Nanobody edits against the ferrous-iron efflux pump FieF

The target is FieF from Sporotomaculum syntrophicum, possibly just one domain of the pump: MVALLIVKEAGDLCRNAFDYLLDSKLTDTEEAKIIAVIEKHGDKFKGFHKLKTRKSGNMRHIDFHITVDPYTTALELHEITGCLKKAMWEEFQNTRVNIHVDPVGEEDQ

The starting binder is a 113-residue nanobody (VHH): QVQLVESGGGLVQPGRSLRLSCAASGYTDDFYRMAWYRQAPGKQRELVASIWLTGITNYADSVKGRFTISRDNGKNTVYLQMNSLKPEDTAVYYCNVNGSGYWGQGTQVTVSS

Predicted starting complex, target first:
């Protein structure tokens, strides 16, 4: 009985450590909040893709691409990305947000 | 690689209904936003309806209350239920994923007496 419990506890510990090393993405609840924030501002861009999330210690890393009209000005892009970053910070403390901007037709860059 | 296959178009009388389908494949990312656009001859392609992964929908004013967008996330398929069709709805309808530059051949909808 005790030996089996110890093996179970050691297995759980290894699994948790393995998950941390291989799958450090945010929880499903956190990712749902991230997607909701992006989609709430969806009237400002054509879509988004390549959402990647991870947590390293207390820091959340949120990376994604937004697709925009090719004629969007630099000022408009600054306002759009700034708004998205601010909205993310309001949802999550200790968050680094990287937003890549792709003109329609350049999404694979 | 990326394939968008629209179907369900046809010739119908005003006041009738059609249901469009679009099967998407070959895209290497999640389908966060799926949308229907339409293009009438001599006009620019315009957004008709969109649906986000979270279920948020948006409709052009001209179709609001008549068209319903829905999606089946398990099949990567988006649908457009078009009720109370008008001659003004005549166009080629295209689906779109994530605001991308990928387009299919579209499906023709013609509403005429």
């Amino acid at each position: 009985m005790v030996a089996l419990l110890i093996v179970k506890e050691a297995g759980d510990l290894c699994r948790n450590a393995f998950d941390y090393l291989l799958d450090s993405k945010l929880t499903d609840t956190e990712e749902a909040k991230i997607i909701a924030v992006i989609e709430k501002h969806g009237d400002k861009f054509k879509g988004f893709h390549k959402l990647k999330t991870r947590k390293s210690g207390n820091m959340r890393h949120i990376d994604f691409h937004i697709t925009v009209d090719p004629y969007t000005t630099a000022l408009e892009l600054h306002e759009i990305t700034g708004c998205l970053k601010k909205a993310m910070w309001e949802e999550f403390q200790n968050t680094r947000v990287n937003i890549h901007v792709d003109p329609v037709g350049e999404e694979d860059q | 690689q990326v394939q968008l296959v629209e179907s369900g178009g046809g010739l119908v009388q005003p006041g009738r209904s059609l249901r469009l389908s679009c099967a998407a494949s070959g895209y290497t990312d999640d389908f966060y936003r799926m949308a229907w656009y339409r293009q009438a001859p001599g006009k620019q392609r315009e957004l008709v309806a969109s649906i986000w992964l979270t279920g948020i929908t948006n409709y052009a004013d001209s179709v609001k209350g008549r068209f319903t967008i829905s999606r089946d996330n398990g099949k990567n398929t988006v649908y457009l239920q078009m009720n109370s069709l008008k001659p003004e709805d005549t166009a080629v309808y295209y689906c779109n994923v994530n605001g991308s530059g990928y387009w299919g051949q579209g499906t023709q909808v013609t509403v005429s007496s």

The site on the target spans a helix carrying I35, E39 and G42, a strand running from K46 to H49, and loop residues including K50, E107 and D108. At the start, the binder's CDR1 lies against the strand and I35, CDR2 meets the helix and F48, and CDR3 reaches E107 and D108. Residues are numbered sequentially along each chain, not by an antibody scheme.

All structures and binding effects here are predicted by computation, and none has been measured in the laboratory. Each mutant is made from and compared with the template, meaning the best design up to that point. Edits are always in the binder.

The first mutant combines W52K in CDR2 with G101H in CDR3, and computed binding goes down sharply. In the template, W52 rests against the target's E39, G42 and F48, and the backbone of G101 hydrogen bonds to the target's E107. The mutant has no reliable pose. Losing a broad aromatic surface could explain this, as could crowding where a glycine was, but the pair cannot be separated here.

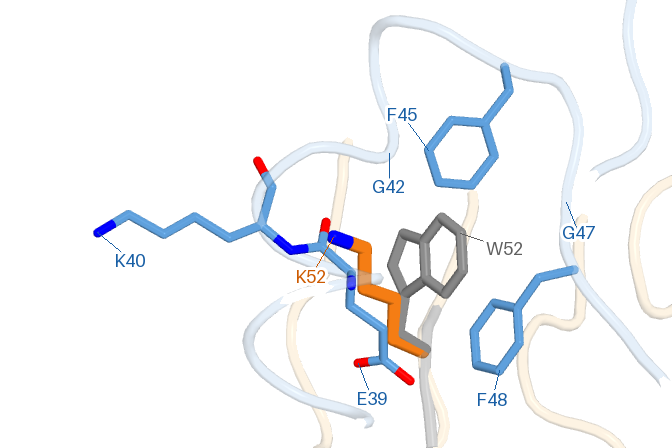
W52K laid onto the earlier design's pose near target E39, G42 and F48, with the old side chain gray, the new one orange and the target's residues blue. The close-ups each come from a single predicted structure, whose polar contacts are dashed; the discussion ignores those that don't recur across predictions.

With Y27N in CDR1 and G99L in CDR3, computed binding goes down. Y27 only grazes the target's H49, while G99 sits lightly against the target's K46, G47, T67, V104 and E107. The mutant cannot be placed with confidence. Leucine may be too large for that space, though the lost tyrosine could also be responsible.

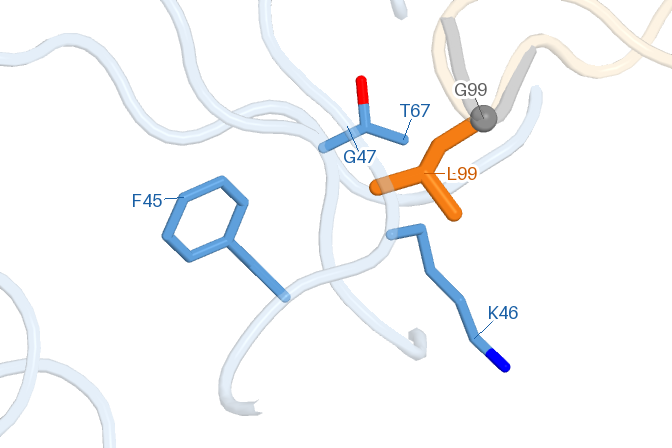
G99L laid onto the earlier design's pose, with target F45, K46, G47 and T67.

Pairing L53S in CDR2 with N98R in CDR3 sends computed binding up. S53 keeps the backbone hydrogen bond that L53 makes to the target's E39 and adds one through its hydroxyl. Where N98 only brushes the target, R98 lies against H49, makes a backbone hydrogen bond to T67 and forms a salt bridge with D108. Both edits offer a partner to an acidic residue, so either or both may account for the gain. In CDR1, D30 now contacts the target's H49 and takes over from D29 in bonding to the K50 backbone, while Y32 comes away from H49. Both edits join the template.

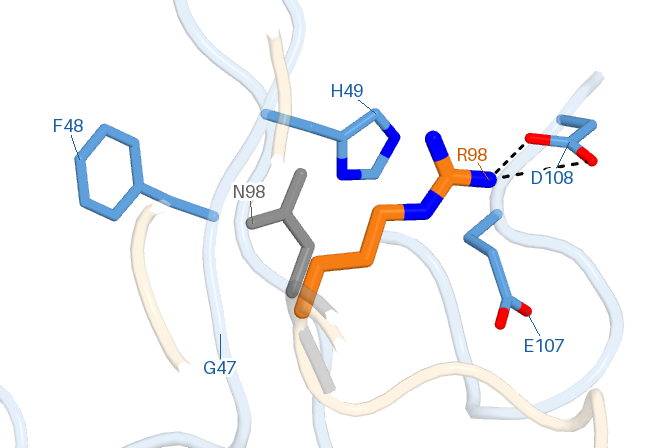
N98R with target G47, F48, H49, E107 and D108.

R33E, in CDR1, brings computed binding down steeply. R33 lies along the target's K46 and hydrogen bonds to its backbone, whereas the glutamate mutant finds no dependable pose. An acid beside a lysine might look attractive, but glutamate is shorter than arginine and cannot donate a hydrogen bond to a backbone carbonyl, which is probably the job here.

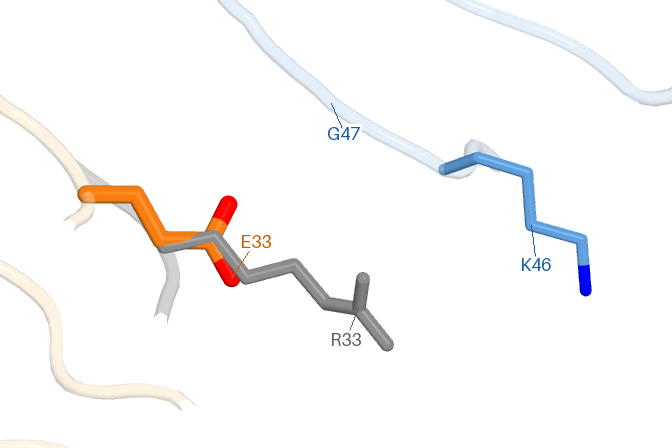
R33E with target K46 and G47.

Y102R, at the end of CDR3, leaves computed binding about level. Neither the tyrosine in this template nor the arginine holds a lasting contact with the target. A positive charge near the acidic tail seems to add little without a settled partner, and Y102 stays.

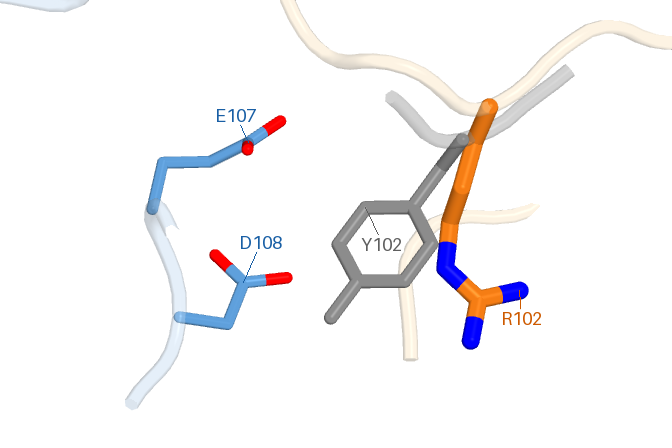
Y102R with target E107 and D108.

For Y32F in CDR1, computed binding goes down a long way. Y32 nestles against the target's I35 and F48, and phenylalanine should suit those hydrophobic neighbors, yet no convincing pose emerges. Only the hydroxyl has been removed, so it appears to matter, although the contacts show no hydrogen bond that would explain why.

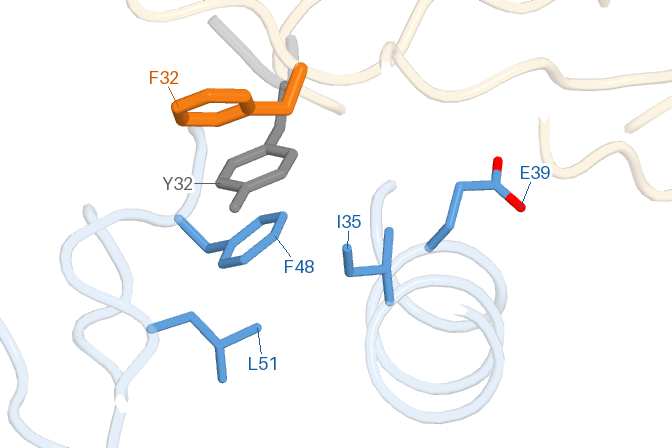
Y32F with target I35, E39, F48 and L51.

Y32W also takes computed binding far down. The packing on the target's I35 and F48 gives way to an uncertain pose. Tryptophan keeps an aromatic face and a hydrogen bond donor, but in a larger and different shape, which suggests that the position needs something more particular than aromatic character.

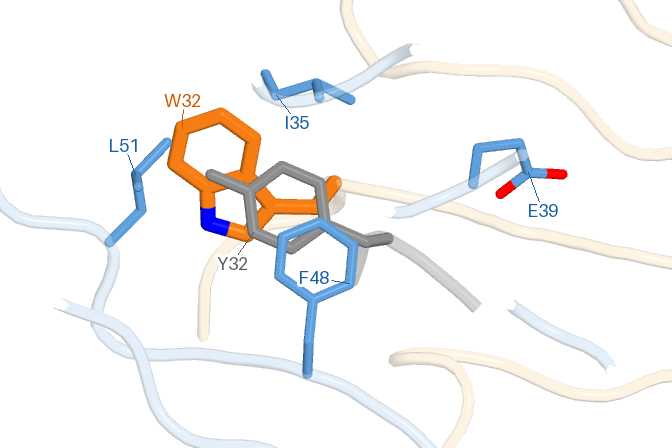
Y32W with target I35, E39, F48 and L51.

Computed binding goes up with N96G, at the base of CDR3. Neither asparagine nor glycine has a stable contact with the target, but the binder shifts its pose. R33 gains a hydrogen bond to the target's F45 backbone, framework residue Y37 bonds to the target's Q109, and R98 settles against K46. The bonds from D30 to the K50 backbone and from G101 to E107 are lost. The benefit looks indirect, with glycine perhaps giving the loop room or freedom to reseat. N96G is carried forward.

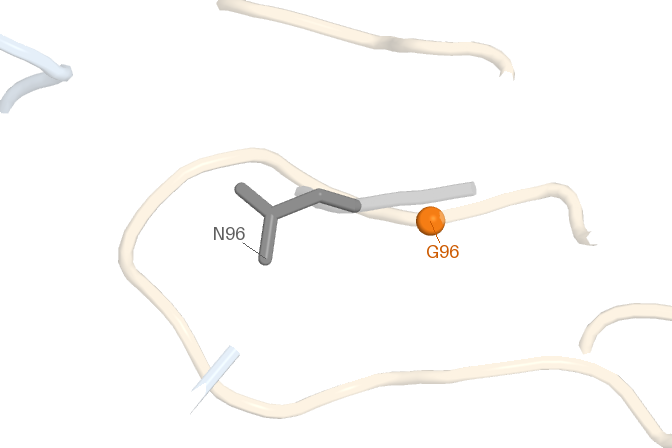
N96G, with no target residue close enough to be drawn.

Y32F is tried again on the updated template, and computed binding goes down heavily. Y32 still sits on the target's I35 and F48 after the shift, and the phenylalanine version again lacks a trustworthy pose. The preference for tyrosine thus holds in both arrangements.

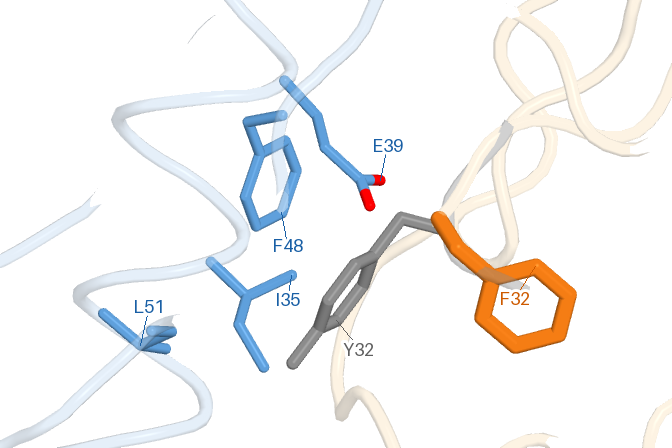
Y32F laid onto the earlier design's pose, with target I35, E39, F48 and L51.

The CDR3 pair R98H and G99N produces a large drop in computed binding. In this template R98 leans on the target's K46 and forms its salt bridge with E106, and the backbone of G99 bonds to the target's Q109. The mutant has no well-defined pose. Histidine lacks arginine's reach and dependable charge, and asparagine adds bulk to the loop, so either could be at fault.

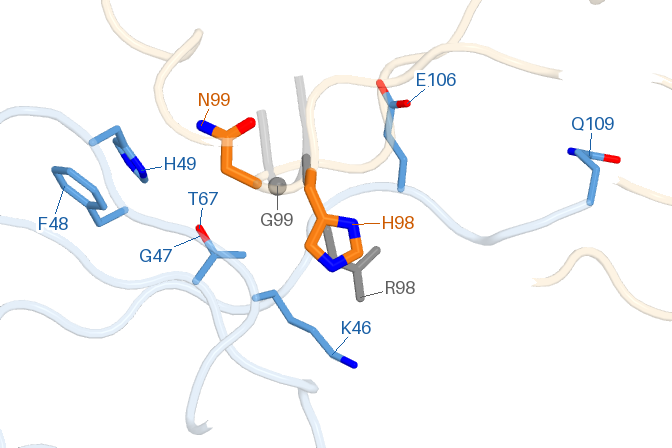
R98H and G99N with target K46, H49, T67, E106 and Q109.

Made on its own, W52K drives computed binding far down. W52 now covers the target's E39, G42, F45, G47 and F48, and with lysine the binder cannot be positioned reliably. This edit is therefore damaging even without G101H. The target's two glycines leave a shallow surface that a flat ring can plausibly cover better than a thin, charged chain, even with E39 nearby as a possible partner.

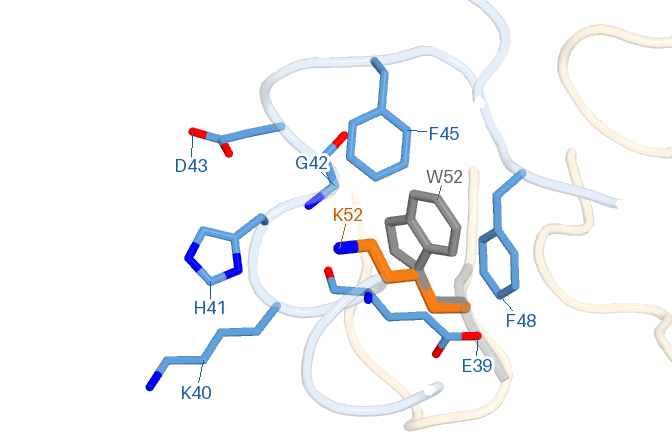
W52K laid onto the earlier design's pose, with target E39, G42, F45 and F48.

Under Y32K, computed binding goes down sharply. The tyrosine's contact with the target's I35 and F48 is replaced by no clear pose. Lysine gives up both ring and hydroxyl and brings a charge toward hydrophobic side chains, which is likely a poor match.

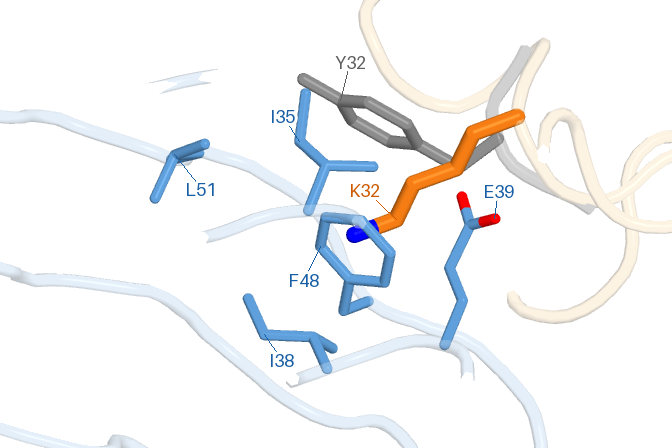
Y32K laid onto the earlier design's pose, with target I35, I38, E39, F48 and L51.

G99A adds just a methyl group to CDR3, and computed binding goes down. In place of the glycine's backbone bond to the target's Q109, alanine presses against the target's K46 and V104. The pose moves, and although S100 picks up a bond to the target's G105 backbone, the links from R33 to F45, Y37 to Q109 and R98 to K46 all go. The new packing apparently costs more than it brings. A need for glycine here would also fit the earlier mutants carrying leucine or asparagine.

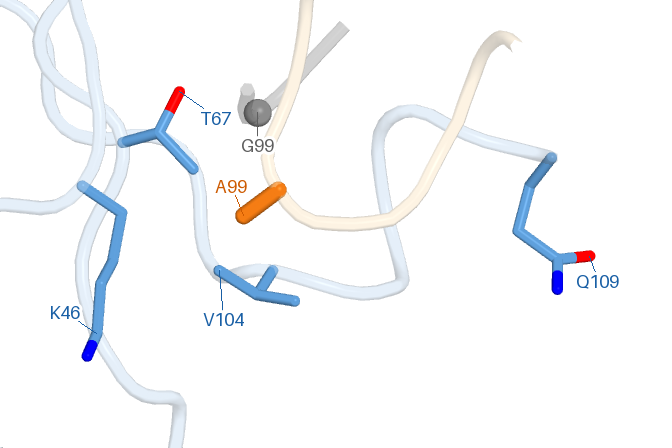
G99A with target K46, T67, V104 and Q109.

R33V results in much lower computed binding. Arginine hydrogen bonds to the backbone of the target's F45 and K46, while valine only skims K46, G47 and F48. The binder repositions, with Y37 trading the target's Q109 for D108 and W52 reaching K46, but T54 leaves A36 and R98 loses its salt bridge to E106. As with glutamate, the likely problem is the absence of a long side chain that can donate to the target's backbone.

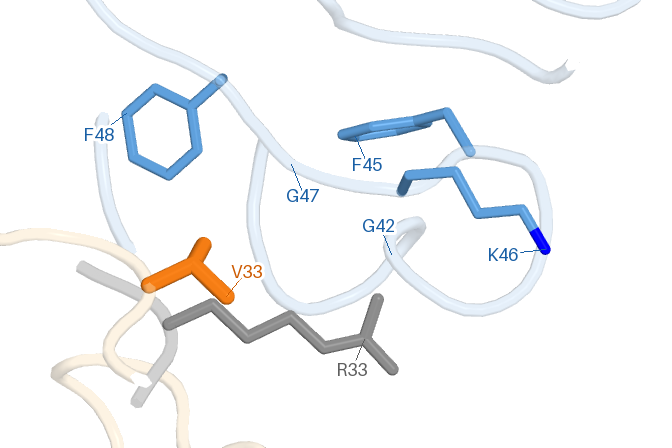
R33V with target G42, F45, K46, G47 and F48.

Y32I sends computed binding down by a large margin. Isoleucine is hydrophobic, like the target's I35 and F48 on which the tyrosine rests, but the mutant reaches no credible pose. With phenylalanine, tryptophan and lysine also faring poorly against their templates, the position seems to want tyrosine's particular combination of shape and hydroxyl.

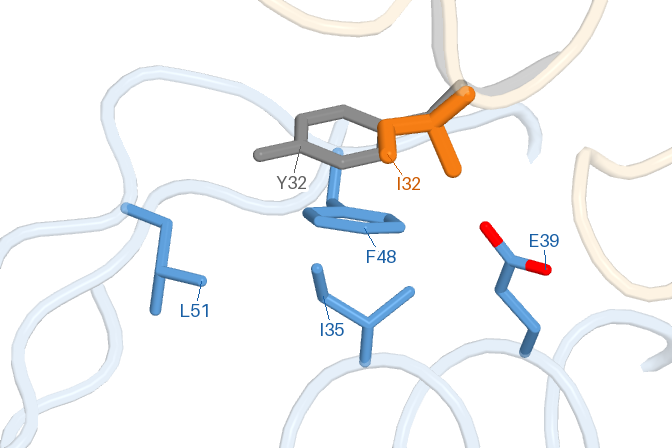
Y32I laid onto the earlier design's pose, with target I35, E39, F48 and L51.

With D30G in CDR1, computed binding goes up. By this stage D30 makes only glancing contact with the target's H49 and K50, and glycine makes none that persists, so the contacts do not explain the gain. Removing a little-used charge or loosening the loop may help. D30G enters the template.

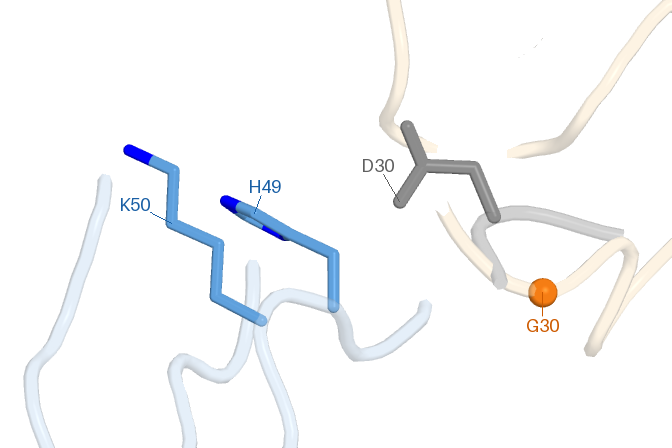
D30G with target H49 and K50.

G96H takes computed binding down. Unlike glycine, histidine reaches the target and hydrogen bonds to D108. However, Y37 loses both its bond and its packing with the target's Q109, and the salt bridge from R98 to E106 disappears. A side chain here seems to disturb more useful contacts nearby, consistent with the earlier gain from removing asparagine.

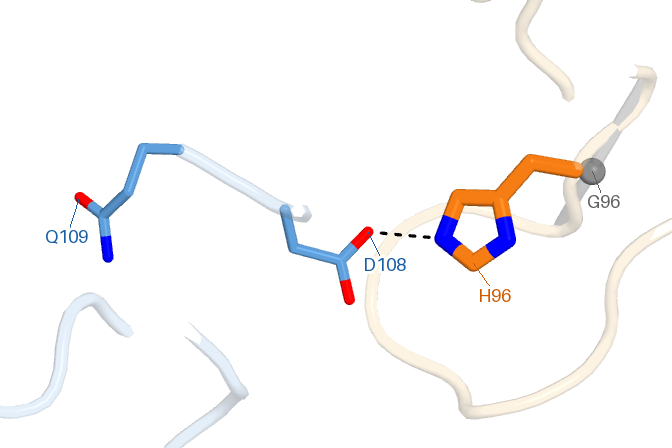
G96H with target D108 and Q109.

Computed binding goes down steeply for G96P. The glycine has no lasting target contact to lose, yet the proline mutant has no settled pose. Proline restricts the backbone and removes its amide hydrogen, so it may distort the base of CDR3.

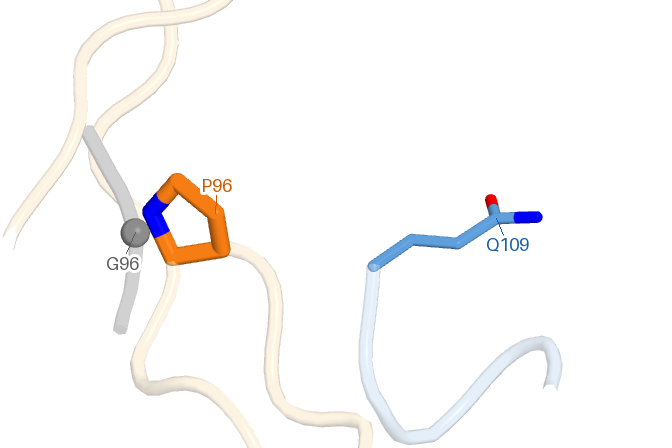
G96P with target Q109.

With G101Y and Y102H, side by side in CDR3, computed binding goes far down. G101 lightly touches the target's D108 and Q109, whereas Y101 lies against E107. The backbone bond from Y102 to the target's Q109 is lost, and H102 merely grazes D108. R98 gains contact with the target's H49, but Y37 lets go of Q109 and R33 loses its bond to F45. The hold on the target's tail appears to be disrupted, though neither edit can be singled out.

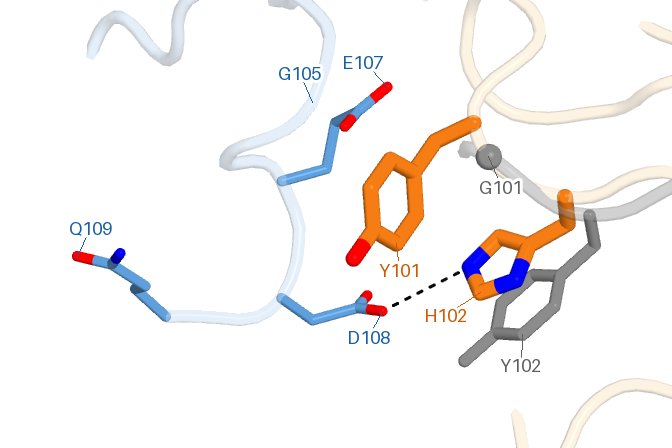
G101Y and Y102H with target G105, E107, D108 and Q109.

The best design overall carries D30G, L53S, N96G and N98R. Its computed binding is far above that of the starting nanobody, and its predicted interface is moderately confident. Its sequence is: QVQLVESGGGLVQPGRSLRLSCAASGYTDGFYRMAWYRQAPGKQRELVASIWSTGITNYADSVKGRFTISRDNGKNTVYLQMNSLKPEDTAVYYCGVRGSGYWGQGTQVTVSS

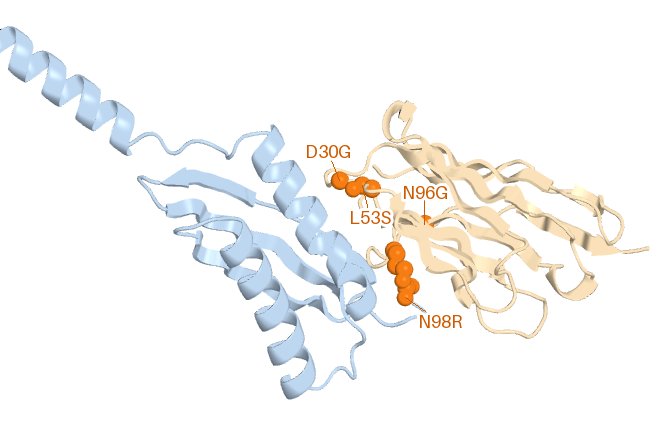
The whole final complex, with the target pale blue, the binder pale orange and the side chains that differ from the start as orange spheres.

Against this target, the predictions favor keeping three binder side chains in particular: Y32 on the target's I35 and F48, R33 donating hydrogen bonds to the F45 and K46 backbone, and the broad ring of W52 over the surface from E39 to F48. Every substitute tried at these positions lowers computed binding greatly. Around them, the hydroxyls of S53 and T54 engage the target's E39, R98 lies on K46 and pairs with E106, and D29 contacts H49 and the K50 backbone. S53 and R98 are supported as a pair, not individually.

The predictions also favor glycine at binder positions 30, 96 and 99, and a CDR3 that lets the backbone of V97, G99 and Y102 bond to the target's Q109, with framework residues Y37 and W103 packed against that same residue. They argue against replacing the aromatic anchors, putting a short or acidic side chain at 33, or adding bulk or rigidity at 96 and 99, where even a new contact can come at the expense of the surrounding ones.